How does a small protein grip a surface where charged side chains are mixed with exposed hydrophobic ones? This site on a bacterial host attachment protein offers arginines, lysines and acidic groups alongside leucine, proline and valine, and any polar group that a binder covers needs a partner to replace the water it loses.

Target sequence: MTALRLCHDAWIVVCDAMKVLFLRNAGDARLPDLRVIERMDAPDSGRTSDQGTDRPGLLQNRSAPASTIEQTDWHDQAKDDFALRIAGRLDQLHREGPASPIVLVAPPRILGSLRRALGPAASASVEAEIAKDLTKHPVHEIERLLTAGR

Starting minibinder, 76 residues: QPEVITFASDEEFYAALDEMDENFHKIKERLRDKLEALLADPSPSPADRAALYRYYQDFVNDNYRRYSHFELAASQ

Predicted starting complex, target first:
Amino acid sequence: MTALRLCHDAWIVVCDAMKVLFLRNAGDARLPDLRVIERMDAPDSGRTSDQGTDRPGLLQNRSAPASTIEQTDWHDQAKDDFALRIAGRLDQLHREGPASPIVLVAPPRILGSLRRALGPAASASVEAEIAKDLTKHPVHEIERLLTAGR
Amino acid sequence: QPEVITFASDEEFYAALDEMDENFHKIKERLRDKLEALLADPSPSPADRAALYRYYQDFVNDNYRRYSHFELAASQ
Repeated sequence: MTALRLCHDAWIVVCDAMKVLFLRNAGDARLPDLRVIERMDAPDSGRTSDQGTDRPGLLQNRSAPASTIEQTDWHDQAKDDFALRIAGRLDQLHREGPASPIVLVAPPRILGSLRRALGPAASASVEAEIAKDLTKHPVHEIERLLTAGR
Repeated sequence: QPEVITFASDEEFYAALDEMDENFHKIKERLRDKLEALLADPSPSPADRAALYRYYQDFVNDNYRRYSHFELAASQ
């Protein structure tokens, strides 16, 4: 991965399907200093992950390939819904400050959802997209990974 | 290599990450203050300036290597 130069006041949005960190560079490109401005958790992330296979057989055998009904994947729907919330908040944060550069850091599917959901001003400010889930790293490690160019 | 510490709880895992970040922030703040003083008066040559920035980055990275790696087990 190419090292990024993170300008002062740049937004670094780090997310996966469960969490987002809105980071801002309080430093500059030479001495970066990423700070957490806001965190969000995916709504309704409940304790049902291991019950996904326990749903009554209503869905398990019907709608063979001949079905024209679009399959609803609750996990995909939740991911798309969360991406909309992230994009809306980022649009607001970006609009309220200087037109700062934006770096998006998320798994590829979520990057796609964010790209579709961002408003034009924020979308035009996106300077880099990093296809990684870094939400389980401390912020200082995220900073090192983005700026070291490894 | 630091020992891997595994957490079963999201809350404990992210709290541990936050604590690590706070400690590193304190370290970075002290180093930044020292670096700024060294860069001020008299201002070093371009080569010496580059060496000071490199020293700062190396010192921060060395502190990263000294901390345990945290992992989150399967969530509930």

The binder's first helix runs past target K19, R35 and the stretch from K136 to H140, while its second reaches target R30, L31, H140 and R144. Below, residues belong to the binder unless marked as the target's. All structures and changes in binding are computed predictions, and none has been checked by measurement.

## Mutant 1

Problem: What follows from R to P at position 32 and L to R at position 35, both in the first helix?

Solution: The pair is expected to reduce affinity greatly. R32 originally hydrogen-bonds to the backbone of target L31, and both old side chains lie against that leucine. The mutant cannot be placed reliably, perhaps because proline disrupts the helix or arginine puts charge on a hydrophobic contact. The starting design stays.

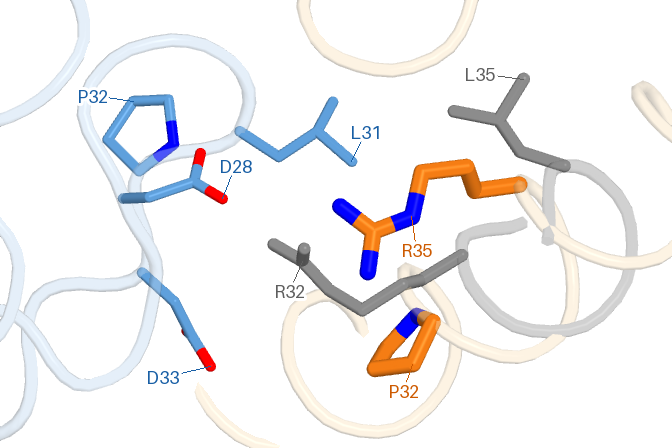
R to P at position 32 and L to R at position 35, overlaid on the earlier pose near target L31 and D33, with old side chains gray, new ones orange and target residues blue. Throughout, dashed lines are the polar contacts of just the one model drawn; the text counts only contacts that most of the models share.

## Mutant 2

Problem: How does the binder fare with F to E at position 13 and Y to D at position 53?

Solution: It is a far poorer predicted binder and is dropped. F13 rests on target K136, and Y53 on target R30 and L31. Acids might complement those basic neighbors, but no dependable complex emerges, so lost aromatic packing may outweigh any attraction.

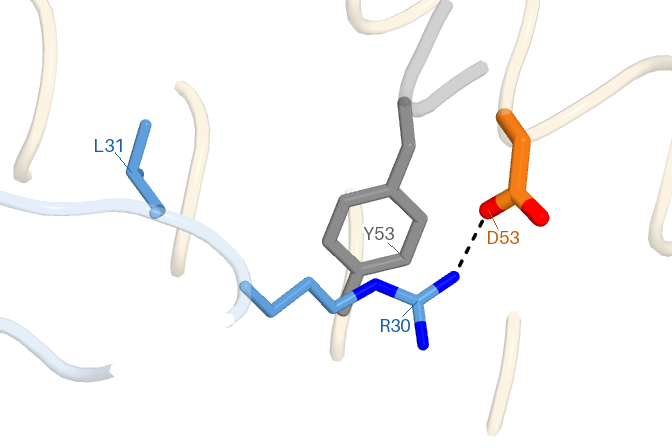
Y to D at position 53, beside target R30 and L31.

## Mutant 3

Problem: What about F to M at position 24 with Y to W at position 53?

Solution: The predicted effect is negative, and the starting design remains. F24 lies against target H140, and Y53 against the target's R30 loop. Both replacements are largely hydrophobic, which points to shape, though the mutant's placement is too uncertain to tell.

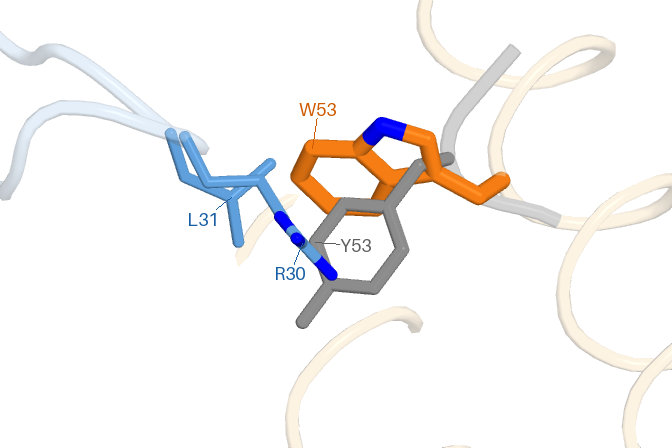
Y to W at position 53, overlaid on the earlier pose by target R30 and L31.

## Mutant 4

Problem: What comes of Y to H at position 64, in the second helix, and S to P at position 68, in the following loop?

Solution: They are expected to enhance affinity, giving a new best design so far. Y64 hydrogen-bonds to the backbone of target H140 and touches target R144. H64 instead bonds to that histidine's side chain and meets target E141. Position 68 has no lasting contact either way, although proline may stiffen the loop.

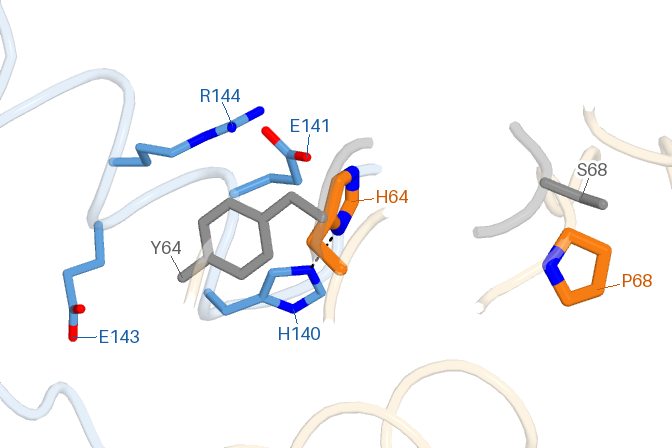
Y to H at position 64 and S to P at position 68, with target H140, E141, E143 and R144.

## Mutant 5

Problem: How do F to D at position 24 and N to D at position 61 compare?

Solution: This mutant ranks far worse and is discarded. F24 covers target H140, while N61 only grazes target R144. No trustworthy pose results, but aspartate plausibly fails to replace the ring's packing, and it is a poor helix former.

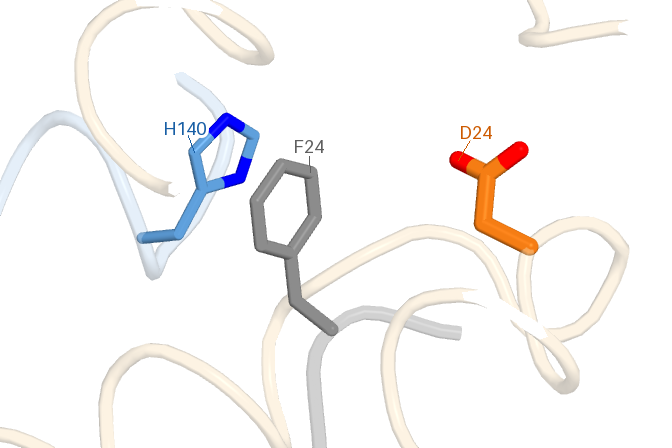
F to D at position 24, overlaid on the earlier pose beside target H140.

## Mutant 6

Problem: What happens with F to K at position 13 and L to W at position 17?

Solution: The pair is expected to hurt badly and is not kept. Where L17 touches target P138, W17 spreads across target K136, H137 and P138. However, K13 gives up the packing on target K136, possibly through charge repulsion, and Y14 leaves target K19. Broader contact at one position need not improve the whole.

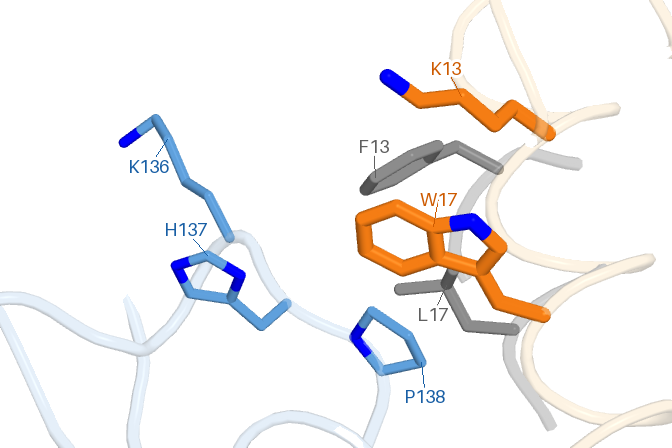
L to W at position 17 and F to K at position 13, with target K136, H137 and P138.

## Mutant 7

Problem: What is the effect of D to E at position 10 and D to N at position 21?

Solution: The result is a better predicted binder, and both carry forward. N21 keeps the hydrogen bond from position 21 to the backbone of target V139 but loses those to target H140. E10 just reaches target K19. Elsewhere, Y14 and H25 gain bonds to the target backbone, while M20 and F24 slip off target H140. A neutral amide may cost less to bury than a carboxylate, though neither mutation is tested alone.

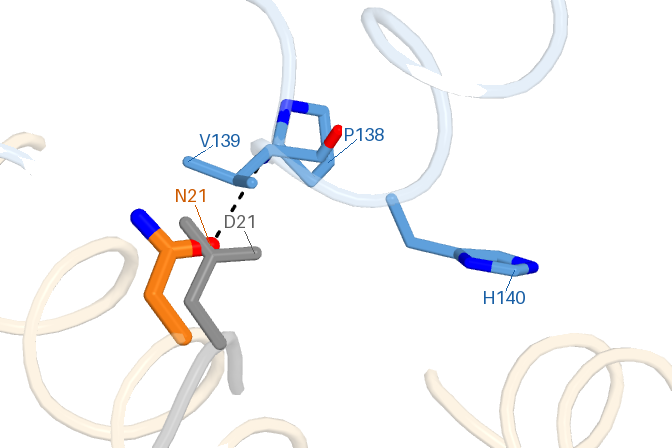
D to N at position 21, near target P138, V139 and H140.

## Mutant 8

Problem: Where do D to M at position 18 and H to L at position 64 lead?

Solution: They are expected to reduce affinity and are set aside. M18 trades a salt bridge with target R39 for packing on target V36. L64 still touches target H140 and E141 but cannot hydrogen-bond to the latter as H64 now does. New salt bridges from E11 and E22 apparently do not make up for the polar contacts lost here and elsewhere.

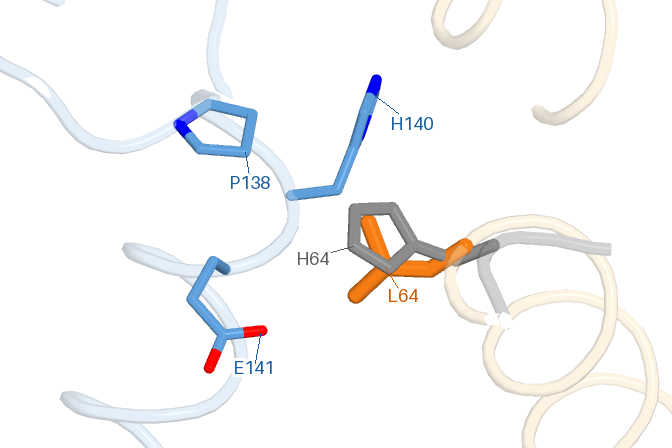
H to L at position 64, near target P138, H140 and E141.

## Mutant 9

Problem: How does R to S at position 32 work with L to P at position 72?

Solution: The predicted effect is strongly negative, so neither stays. R32 engages target G27, D28 and the backbone of L31, whereas L72, in a strand, merely brushes target K136. With the new arrangement unresolved, serine's short reach and proline's distortion of the strand are both possible causes.

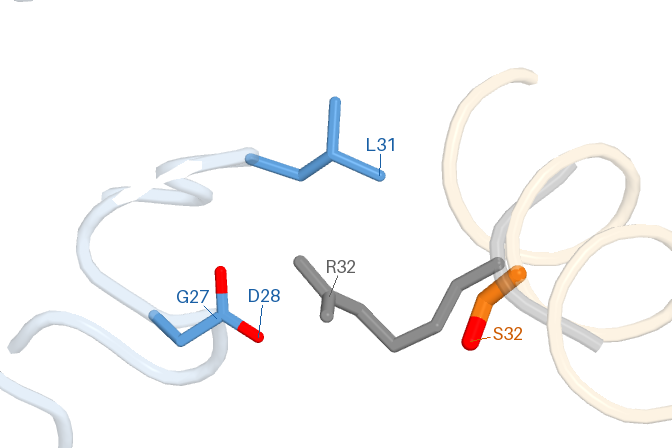
R to S at position 32, overlaid on the earlier pose by target G27, D28 and L31.

## Mutant 10

Problem: What do Y to E at position 53 and N to A at position 63 do in the second helix?

Solution: They are expected to help, and join the best design so far. E53 replaces tyrosine's packing with a salt bridge to target R30. A63 settles against target H140, where N63 has no stable contact, and F24 returns to that histidine. Glutamate reaches farther than the aspartate of mutant 2, but that mutant also lacks F13, so length is only one explanation.

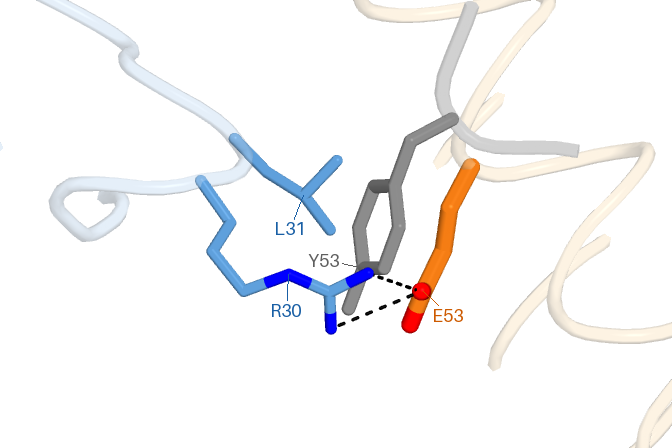
Y to E at position 53, beside target R30 and L31.

## Mutant 11

Problem: What if the mutations are E to F at position 53 and A to L at position 63?

Solution: The mutant ranks much worse and is dropped. It has no reliable pose, but phenylalanine cannot form the salt bridge with target R30, and leucine may crowd target H140 where alanine fits.

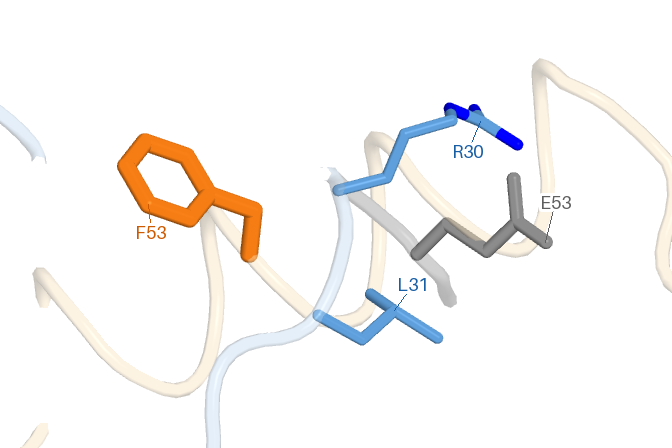
E to F at position 53, overlaid on the earlier pose by target R30 and L31.

## Mutant 12

Problem: How do F to W at position 13 and Y to R at position 14 fare?

Solution: They are expected to reduce affinity sharply and are rejected. F13 and Y14 lie along target K136 and K19, respectively. Tryptophan may be too bulky, or arginine may be repelled by the lysines, but the modelled complex is too doubtful to decide.

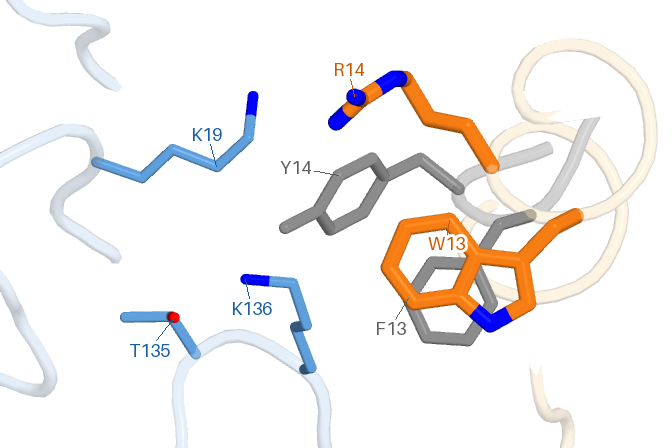
Y to R at position 14 and F to W at position 13, overlaid on the earlier pose near target K19, T135 and K136.

## Mutant 13

Problem: What results from L to K at position 17 and E to K at position 53?

Solution: This is a much poorer predicted binder, and the best design so far stands. L17 nestles against target K136 and P138, and E53 pairs with target R30. No clear pose emerges, but each new lysine would presumably face a positive charge.

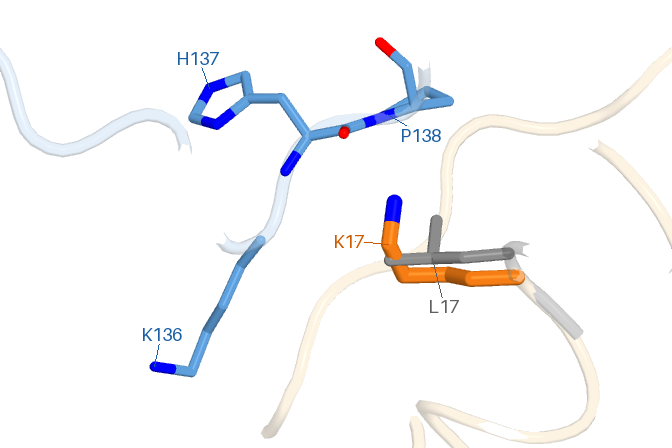
L to K at position 17, overlaid on the earlier pose near target K136, H137 and P138.

## Mutant 14

Problem: What about H to R at position 25 and Q to R at position 57?

Solution: The predicted effect is positive, and both are kept. R57 retains glutamine's hydrogen bond to the backbone of target R30 and adds packing on target L31. R25, like histidine, lies against target R35, now bringing like charges close, which does not explain a gain. The benefit may come from R57 or from a new bond between K28 and the backbone of target L34, although Y56 loses one to target P32.

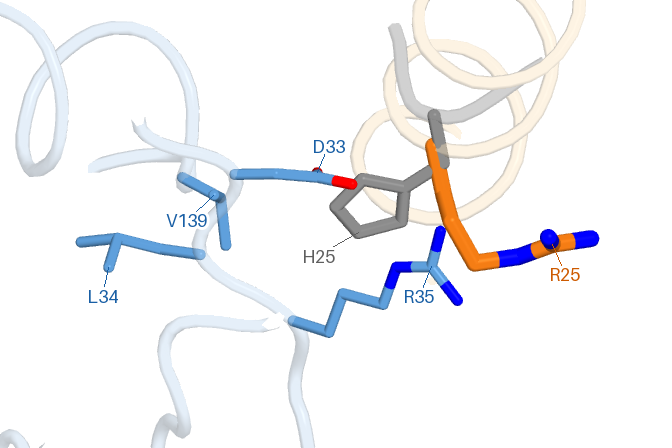
H to R at position 25, with target D33, L34, R35 and V139.

## Mutant 15

Problem: How does the design respond to F to I at position 24 and R to S at position 25?

Solution: It ranks far worse, so neither carries forward. F24 spans target V139, H140 and E143, whereas I24 reaches only the histidine, and S25 scarcely meets target R35. K28 and R32 also lose bonds to the target backbone, suggesting that smaller side chains here loosen the middle of the interface.

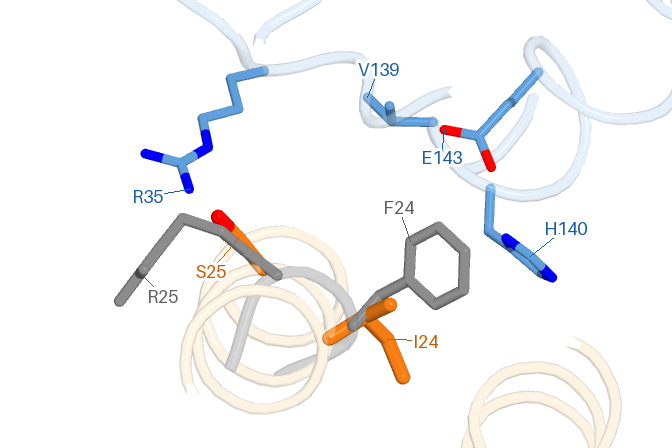
F to I at position 24 and R to S at position 25, with target R35, V139, H140 and E143.

## Mutant 16

Problem: What follows from Y to V at position 56 and H to S at position 69?

Solution: The pair is expected to hurt greatly and is discarded. Y56 leans on target L31, while H69 only skims target E141. The mutant's position is uncertain, but valine may be too short to cover that leucine.

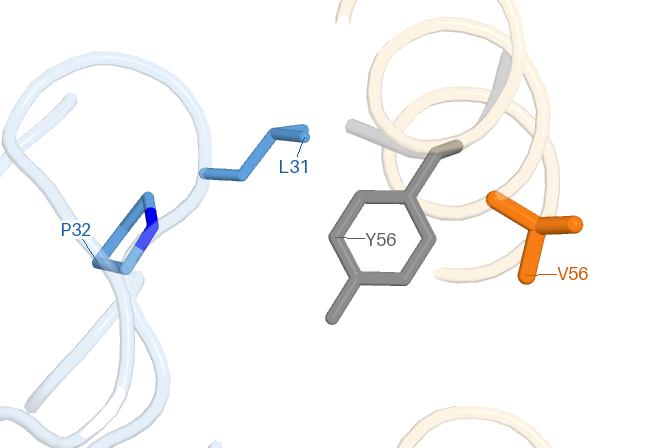
Y to V at position 56, overlaid on the earlier pose near target L31 and P32.

## What this target wants

The best design overall is mutant 14, a far better predicted binder than the start, with a confidently modelled interface. It carries E10, N21, R25, E53, R57, A63, H64 and P68.

Final sequence: QPEVITFASEEEFYAALDEMNENFRKIKERLRDKLEALLADPSPSPADRAALERYYRDFVNDAHRRYPHFELAASQ

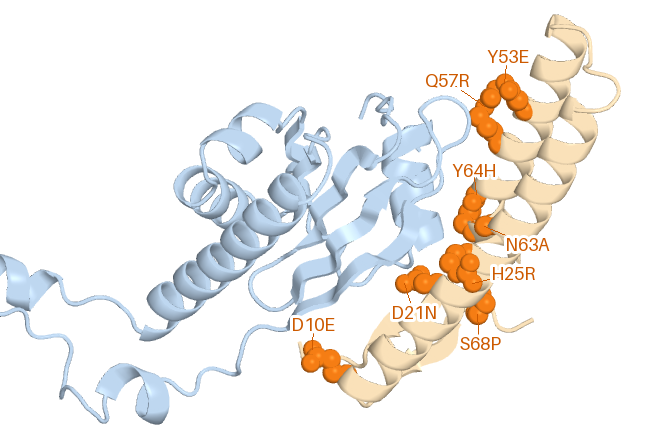
The whole final complex, with the target pale blue, the binder pale orange and side chains that differ from the start as orange spheres.

In the first helix, the predictions favor aromatic F13 and Y14 against target lysines, hydrophobic L17 and M20 on target P138, and F24 across target V139 and H140. Polar partners sit between them: acidic D18 for target R39, neutral N21 for the backbone of target V139, a long side chain at 25 along target R35, and basic K28 and R32 for target D33 and the nearby backbone.

In the second helix, they favor glutamate at 53 facing target R30, Y56 and R57 covering target L31, a small residue at 63 against target H140, and histidine at 64 beside target R144.

They disfavor charge at the packing positions 13, 14, 17 and 24, shorter side chains at 24, 25, 32 and 56, proline within the first helix, and lysine opposite target R30. Because every mutant changes two positions, each of these preferences is an inference from paired mutations.